Designing a minibinder against a Halomonas GreA/GreB domain

A proline stands out at this binding site, the second of an adjacent pair in a long, highly charged loop, where its ring offers a small nonpolar surface. It belongs to our target, the transcription elongation factor GreA/GreB C-terminal domain-containing protein from Halomonas. Every structure and binding verdict here comes from computation, not experiment.

The target: MSRAFTREDDERPEAPPERAISDQPNYMTQRGYEAMQRQLAVLQQRREVLMGSEALERESDLALVERDIRYYNARLASAIVVPPQSTAPEQVAFGTRVHFEDEKGNTHCYRIVGEDEALASADEQPEHTTRLLSWASPLARALMRSSVGDRVVWPRPSGNLEIEVTAIES

The starting binder, 67 residues long: GFEGLTPAQRRRVRQLIKFLRELIRYIKAAAKKGSRQAKYYVEEFRQLMYELMLLMGEDEAMDEVFK

Modelled complex:
Amino acid sequence: MSRAFTREDDERPEAPPERAISDQPNYMTQRGYEAMQRQLAVLQQRREVLMGSEALERESDLALVERDIRYYNARLASAIVVPPQSTAPEQVAFGTRVHFEDEKGNTHCYRIVGEDEALASADEQPEHTTRLLSWASPLARALMRSSVGDRVVWPRPSGNLEIEVTAIES
Amino acid sequence: GFEGLTPAQRRRVRQLIKFLRELIRYIKAAAKKGSRQAKYYVEEFRQLMYELMLLMGEDEAMDEVFK
């Protein structure tokens, strides 16, 4: 229902910026796919709550939720789900967990996952646990198809760093 | 190092820079109003900025997004 006065100084909420959709193949782990589905369901429920709300920020919150629903729908529609392997693979591949040591002696552990899964967990990765690494990142591409004992170059803007693959797990 | 990015990665870099620059505008607008959306946009900015830094490096990403 429109307000009685259209001259109020309140500005209508500007539509949120549409999220950019990556044009790379949309590989997802099964876990990543299911997490995206769960988040879409959360967003749909929130949309229903907002539709019945009288909160001051209803319209702006609804616009943002609807933007995100569009993003999740697009990503889920294009998903290429890669099922988990039951045994440790011989080579680094999508979905595998890879351990490597850099030339400074530091050890690293990453699981190679889809773009959304890597992005969504950026803030929640404990320092001592497996980190999630987008398959599309320069590091993941350098590690792809390597075997235990292989030496590869981590292409970094700050300078390339030699690393050695020490373990590969499913 | 921009060297070693595939054409697809370079397209993603351009997408991210464009979106992150626009998102700064939304963060400022939401913060001015005291909107709780400011926190949402800031979190989104952090996540996508992290992706950009992994692709092109921290200094270069900062220069591109904030110029």

The binder's first helix follows the target's loop from Glu14 to Gln24, while its second meets helices bearing the target's Leu64, Arg67 and Leu119. Each variant is built on the best design so far, the parent, and its replacements are kept only if it does better.

The first variant combines Q15R and Y26N in the first helix. Gln15 touches the target's Ala20 and hydrogen-bonds to its Ile21 backbone, while Tyr26 lies along target residues Glu14 to Pro17, hydrogen-bonding there too. The variant is predicted to associate less readily than the parent. The binder sits differently, with Arg15 grazing the target's Asp123 and Asn26 its Ala20. Losing both holds on the loop probably hurts, though neither replacement can be blamed alone.

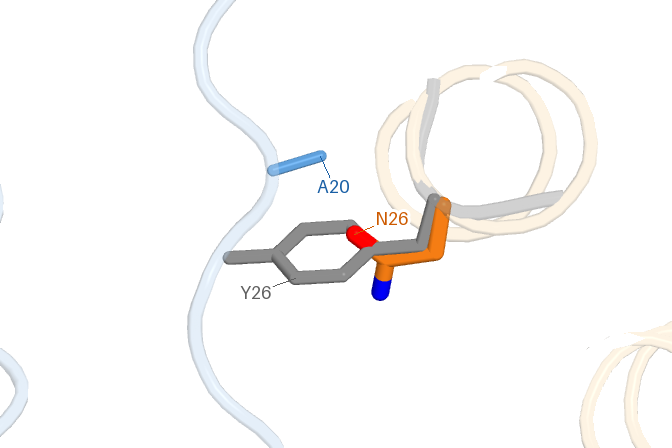
Y26N near target Ala20, with the old binder laid onto the new pose, the old side chain gray, the new one orange and the target blue. In every panel, a dashed line is a polar contact in that particular model; only those that persist from model to model count as bonds in the text.

S35R changes a binder loop serine that brushes the target's Glu57. According to the structural model, binding is about the same. The arginine rests against the target's Pro13 and Glu57, but those contacts apparently add little.

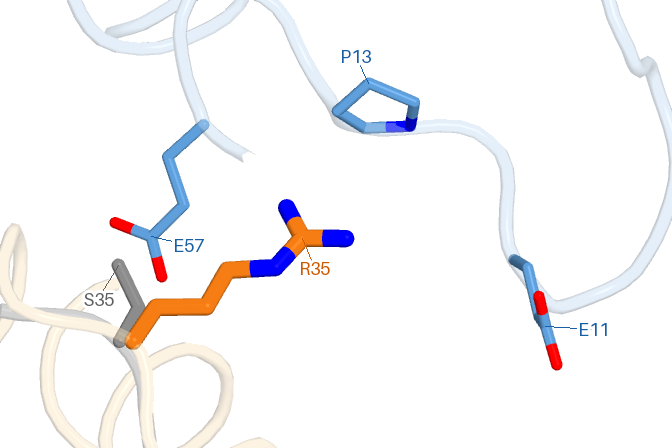
S35R with target Glu11, Pro13 and Glu57.

L48I and L55K come together in the second helix, where Leu48 sits against the target's Leu119 and Leu55 skims its Ala136 and Pro138. The pair greatly weakens predicted affinity. No reliable bound arrangement emerges, so contacts cannot tell us whether the altered branching, the new charge or both are responsible.

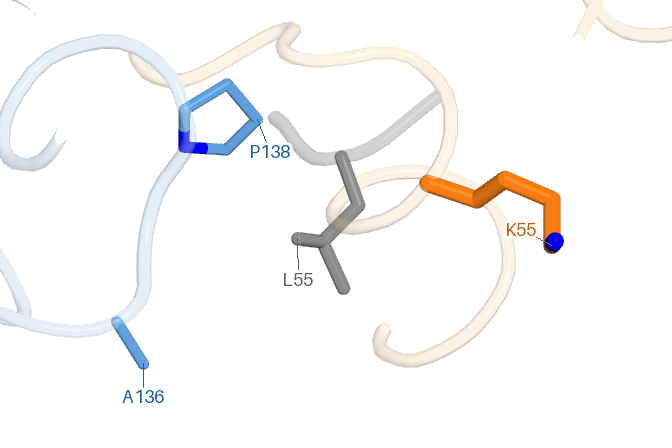
L55K with target Ala136 and Pro138.

E51S removes a second-helix glutamate lying near another negative charge, the target's Glu115. I read the prediction as a non-event for binding. Ser51 just reaches the target's Leu119, and binder Leu5 settles against target Pro138. The repulsion may have cost little to begin with.

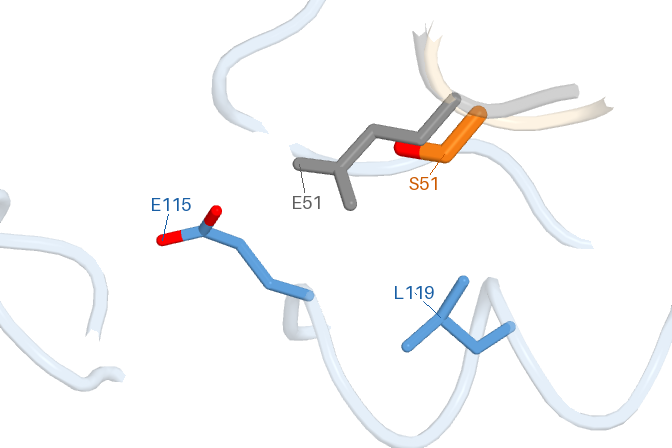
E51S with target Glu115 and Leu119.

L5M alters the binder's opening loop, where leucine lightly touches the target's Pro138. With this replacement, computed affinity holds. Methionine finds no lasting partner, and binder Glu43 is no longer close to target Asp123. Neither change seems important.

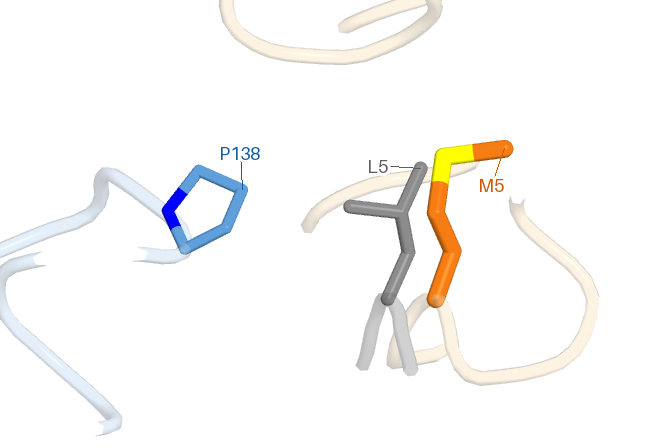
L5M with target Pro138.

R11Y replaces a first-helix arginine that forms a salt bridge with the target's Asp23. Against the parent, the prediction is far worse. Tyrosine still touches Asp23 but cannot complement its charge, which is the likely problem. Elsewhere, binder Glu51 gains contact with target Leu119, and binder Lys33 comes near the similarly charged target Arg12.

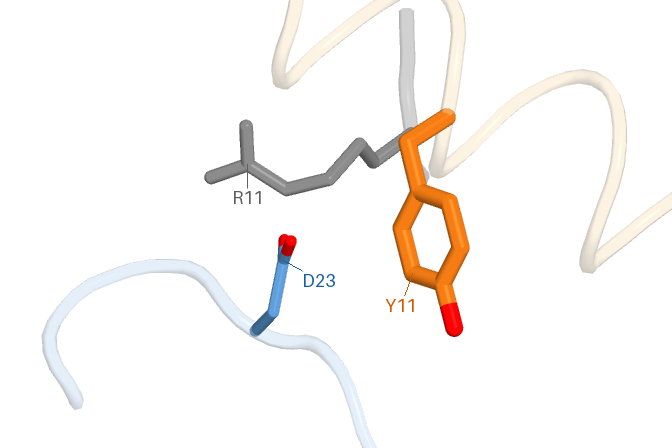
R11Y with target Asp23.

Next door, R12K changes an arginine that leans on the target's Ser22. This variant is expected to associate far less readily than the parent. Lysine forms a salt bridge with target Glu115 and binder Ser35 hydrogen-bonds to target Glu57, but binder Gln15 loses its bond to the target's Ile21 backbone. Arginine's longer reach and broad tip may help seat the loop in a way that charge alone cannot.

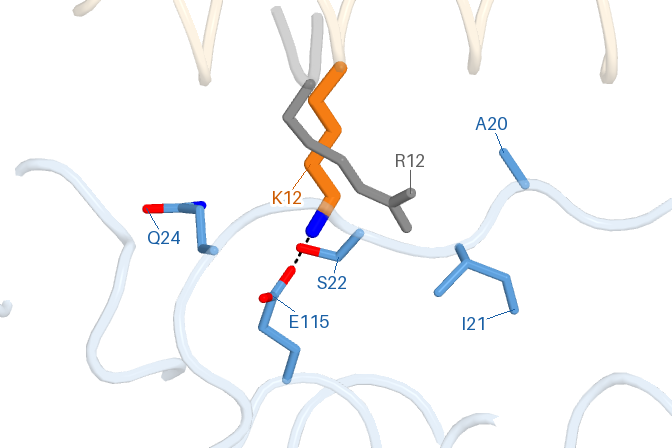
R12K with target Ala20, Ile21, Ser22, Gln24 and Glu115.

F19R replaces a first-helix ring lying across the target's Pro17, Glu18 and Arg19. In the model, binding decreases sharply. The binder can no longer be placed with confidence. A flexible, charged chain is plausibly a poor substitute for an aromatic face against proline, especially beside a target arginine.

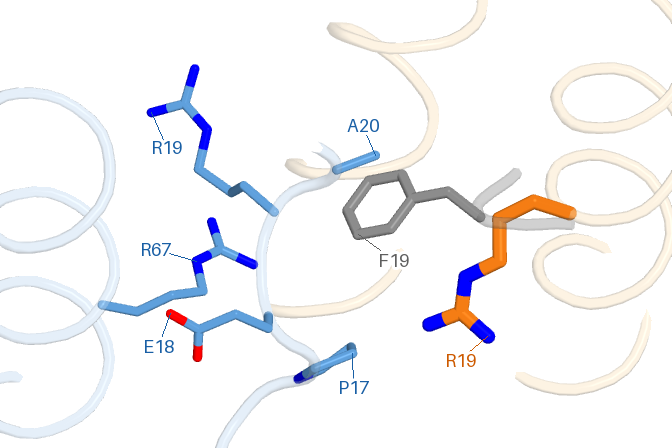
F19R with target Pro17 through Ala20 and Arg67.

L54D puts an acid in the second helix, in place of a leucine that grazes the target's Pro138. It improves predicted affinity, and the variant becomes the parent. Asp54 makes only glancing contact with the target's Ser137 and Pro138, which does not explain the gain.

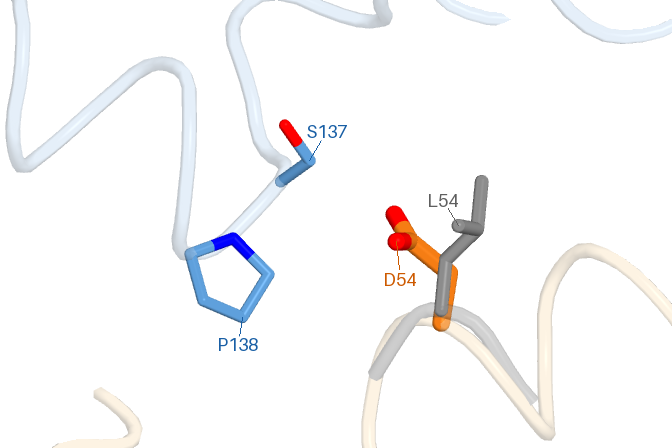
L54D with target Ser137 and Pro138.

L55K now returns alone, in a parent whose Leu55 rests against the target's Pro138. The prediction amounts to a loss for binding. Lysine makes no stable contact, and the binder adopts a different pose. This suggests that the proline prefers a neighbor with a broad nonpolar surface.

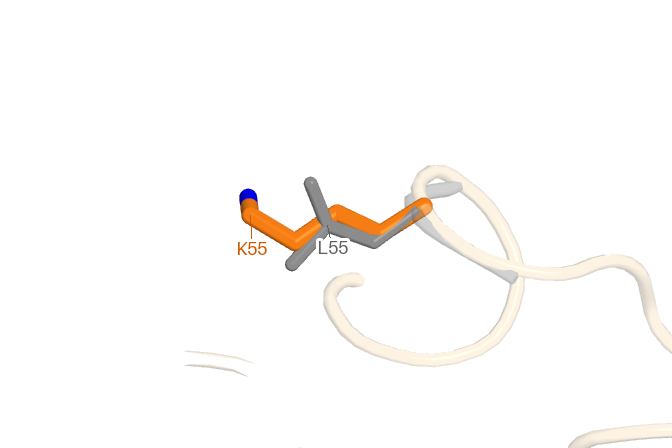
L55K, with the old binder superimposed on the new pose.

R11M and R36K change two binder arginines. Arg11 pairs with target Asp23, while Arg36, in the second helix, pairs with target Asp61 and lies near target Arg46. As a result of the replacements, modelled affinity falls steeply. Neither new side chain keeps hold of the target, the binder shifts, and its Tyr26 and Gln37 lose hydrogen bonds to the target backbone. The lost salt bridges are the likely cause, consistent with R11Y, though their shares cannot be separated.

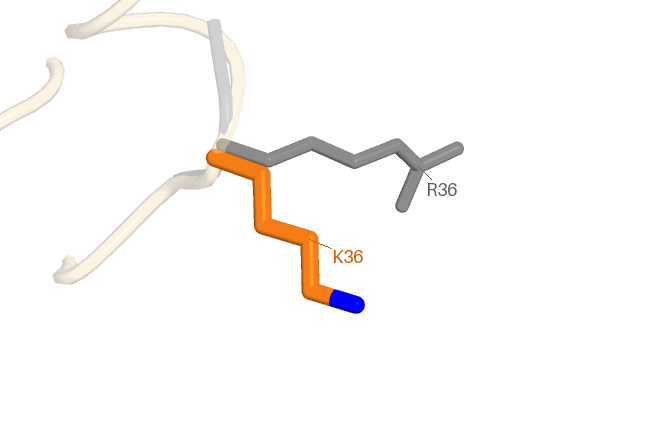
R36K, with the old binder laid onto the new pose.

F2A trims a phenylalanine in the binder's opening loop that has no regular target contact. Variant and parent come out roughly equivalent in the prediction. Alanine is equally unengaged. Binder Phe19 and Leu23 gain contact with target Ala20 and Pro17 respectively, perhaps offsetting a lost hydrogen bond from binder Tyr26 to the target's Ala15 backbone.

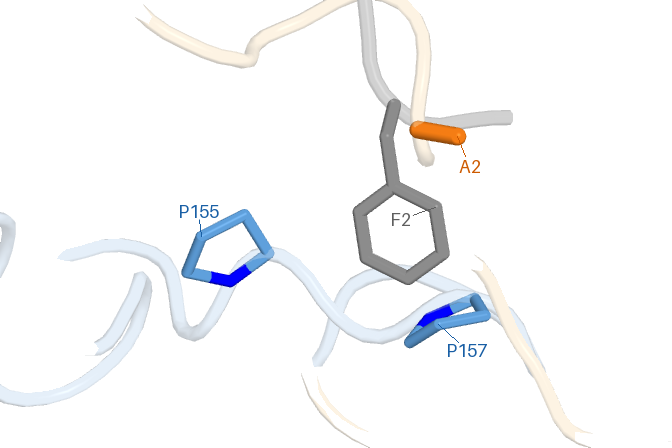
F2A with target Pro155 and Pro157.

F2S puts a small polar residue in place of that same idle phenylalanine. The variant is predicted to associate about as readily as the parent. Serine also finds no partner, so this position seems to matter little.

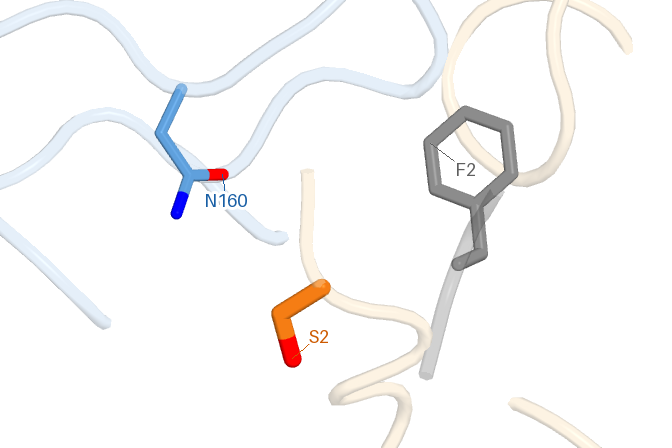
F2S near target Asn160, with the old binder overlaid on the new pose.

F19Y adds a hydroxyl to the ring covering the target's Pro17 to Arg19, while E43L removes a second-helix charge near its Asp123. According to the model, the pair leaves binding essentially unaffected. Tyr19 contacts the target's Pro17, Arg19 and Ala20 and hydrogen-bonds to its Arg67, while Leu43 only brushes Asp123. Binder Leu23 and Tyr50 gain contacts too. Keeping the ring may be why tyrosine is tolerated at position 19 where arginine is not.

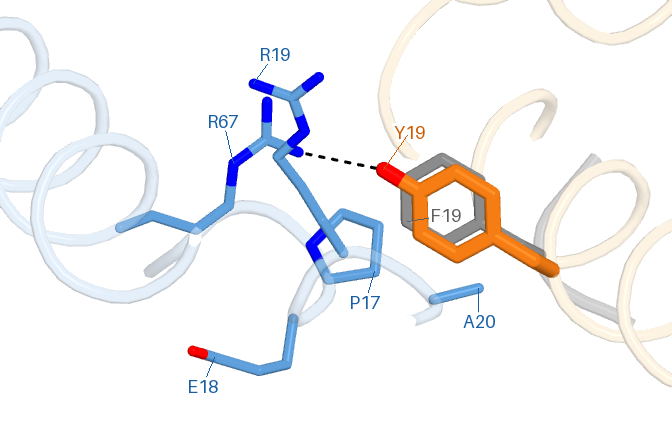
F19Y with target Pro17 through Ala20 and Arg67.

Q15I and Q47R replace a glutamine in each main helix. Gln15 holds the target's Ala20 and Ile21 backbone, and Gln47 touches its Leu119. Together the replacements weaken expected affinity. Arg47 keeps the Leu119 contact, but Ile15 hardly reaches Ala20, and binder Arg12 and Phe19 let go of target Ser22 and Glu18 respectively. Isoleucine's inability to make a side-chain hydrogen bond is a plausible cause, though it is not tested alone.

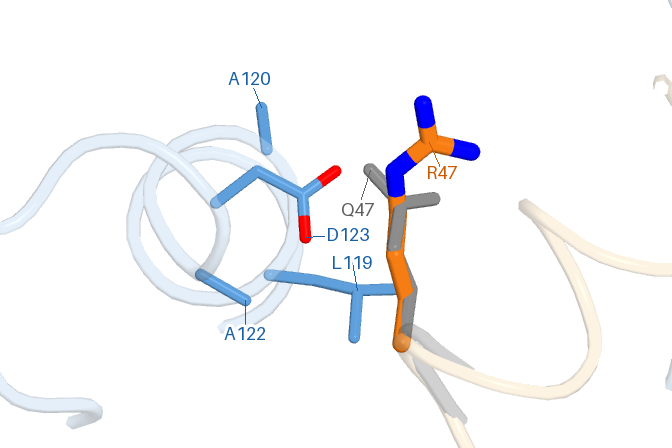
Q47R with target Leu119, Ala120, Ala122 and Asp123.

Q37V changes a second-helix glutamine that touches the target's Ser60 and Leu64 and hydrogen-bonds to its Asp61 and Ser60 backbone. I read the prediction as a gain for binding, and the replacement joins L54D in the parent. Valine gives up those hydrogen bonds but nestles against all three residues, so a compact nonpolar group may fit this helical surface better. Binder Phe19, Leu23 and Tyr41 also gain contacts, while Tyr26 loses its bond to the target backbone.

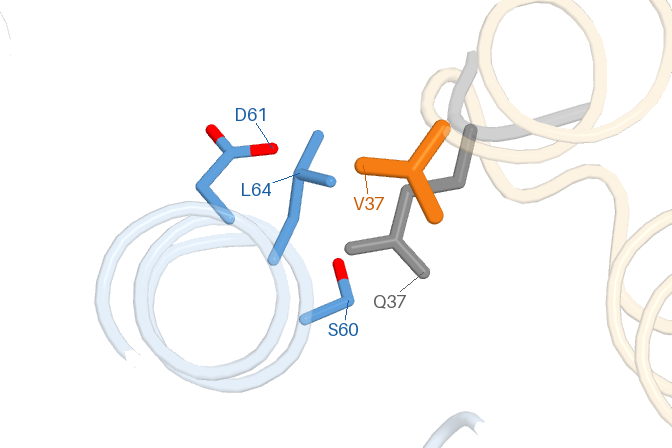
Q37V with target Ser60, Asp61 and Leu64.

E3P and L55Y change a binder loop glutamate with no lasting target contact and the leucine resting on the target's Pro138. With both in place, computed affinity increases, and both are carried forward. Pro3 stays off the interface, whereas Tyr55 spreads over the target's Ala136, Ser137 and Pro138 and hydrogen-bonds to its Gln24. Binder Arg12 gains a salt bridge with target Glu115, and Phe19 loses contact with target Ala20. Tyrosine's ring and hydroxyl offer the readier explanation, but proline could contribute by stiffening its loop.

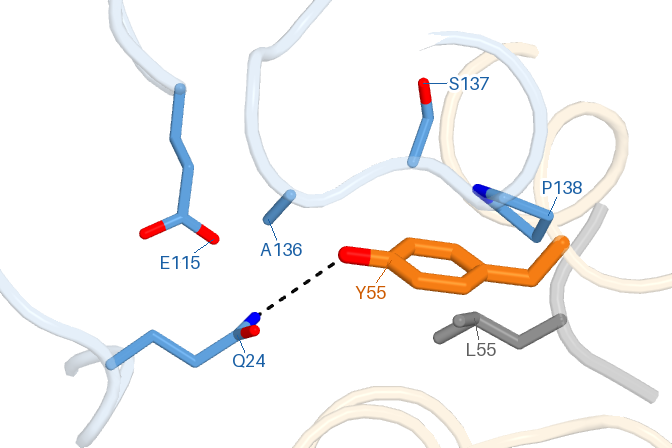
L55Y with target Gln24, Glu115, Ala136, Ser137 and Pro138.

E60L replaces a third-helix glutamate that skims the target's Pro157. Compared with the parent, predicted binding is about equal, so the parent stays. Leucine makes no persistent contact, probably because the position is too peripheral.

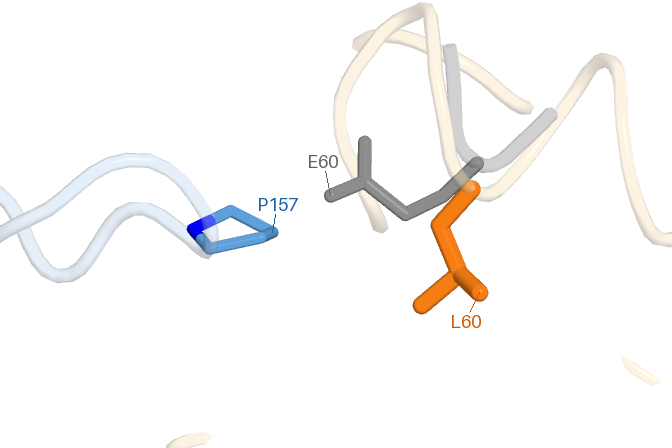
E60L with target Pro157.

The best design overall carries E3P, Q37V, L54D and L55Y. It is predicted to bind far better than the starting binder, with a confidently modelled interface.

Its sequence: GFPGLTPAQRRRVRQLIKFLRELIRYIKAAAKKGSRVAKYYVEEFRQLMYELMDYMGEDEAMDEVFK

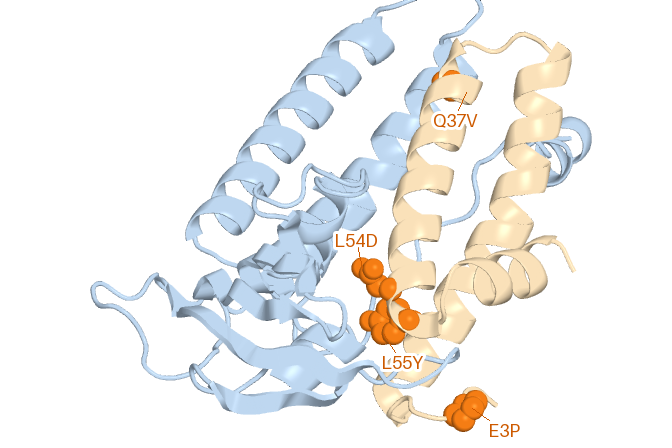
The whole final complex, with the target pale blue, the binder pale orange and the side chains that differ from the start as orange spheres.

Along the target's long loop, the predictions favor aromatic rings at binder positions 19 and 26 against the prolines, and glutamine at 15 to bond with the backbone. They also favor arginines at 11, for the target's Asp23, and at 12, for its Ser22 and Glu115. In the second helix, they favor arginine at 36 facing target Asp61, a compact nonpolar residue at 37 beside target Leu64, aspartate over leucine at 54, and tyrosine at 55 over target Pro138. The cases for Gln15, Tyr26, Arg36 and Tyr55 rest on paired replacements. Binder Tyr40, Tyr41, Glu44 and Leu48 also line the interface, though none is tested alone.

The predictions argue against positive charge at binder positions 19 and 55, against removing it at 11, and against assuming that lysine can stand in for arginine. They show little response to the changes tried at 2, 5, 35, 51 and 60. In these models, an added contact is no guarantee of stronger binding, particularly when it comes with a looser hold on the target's loop.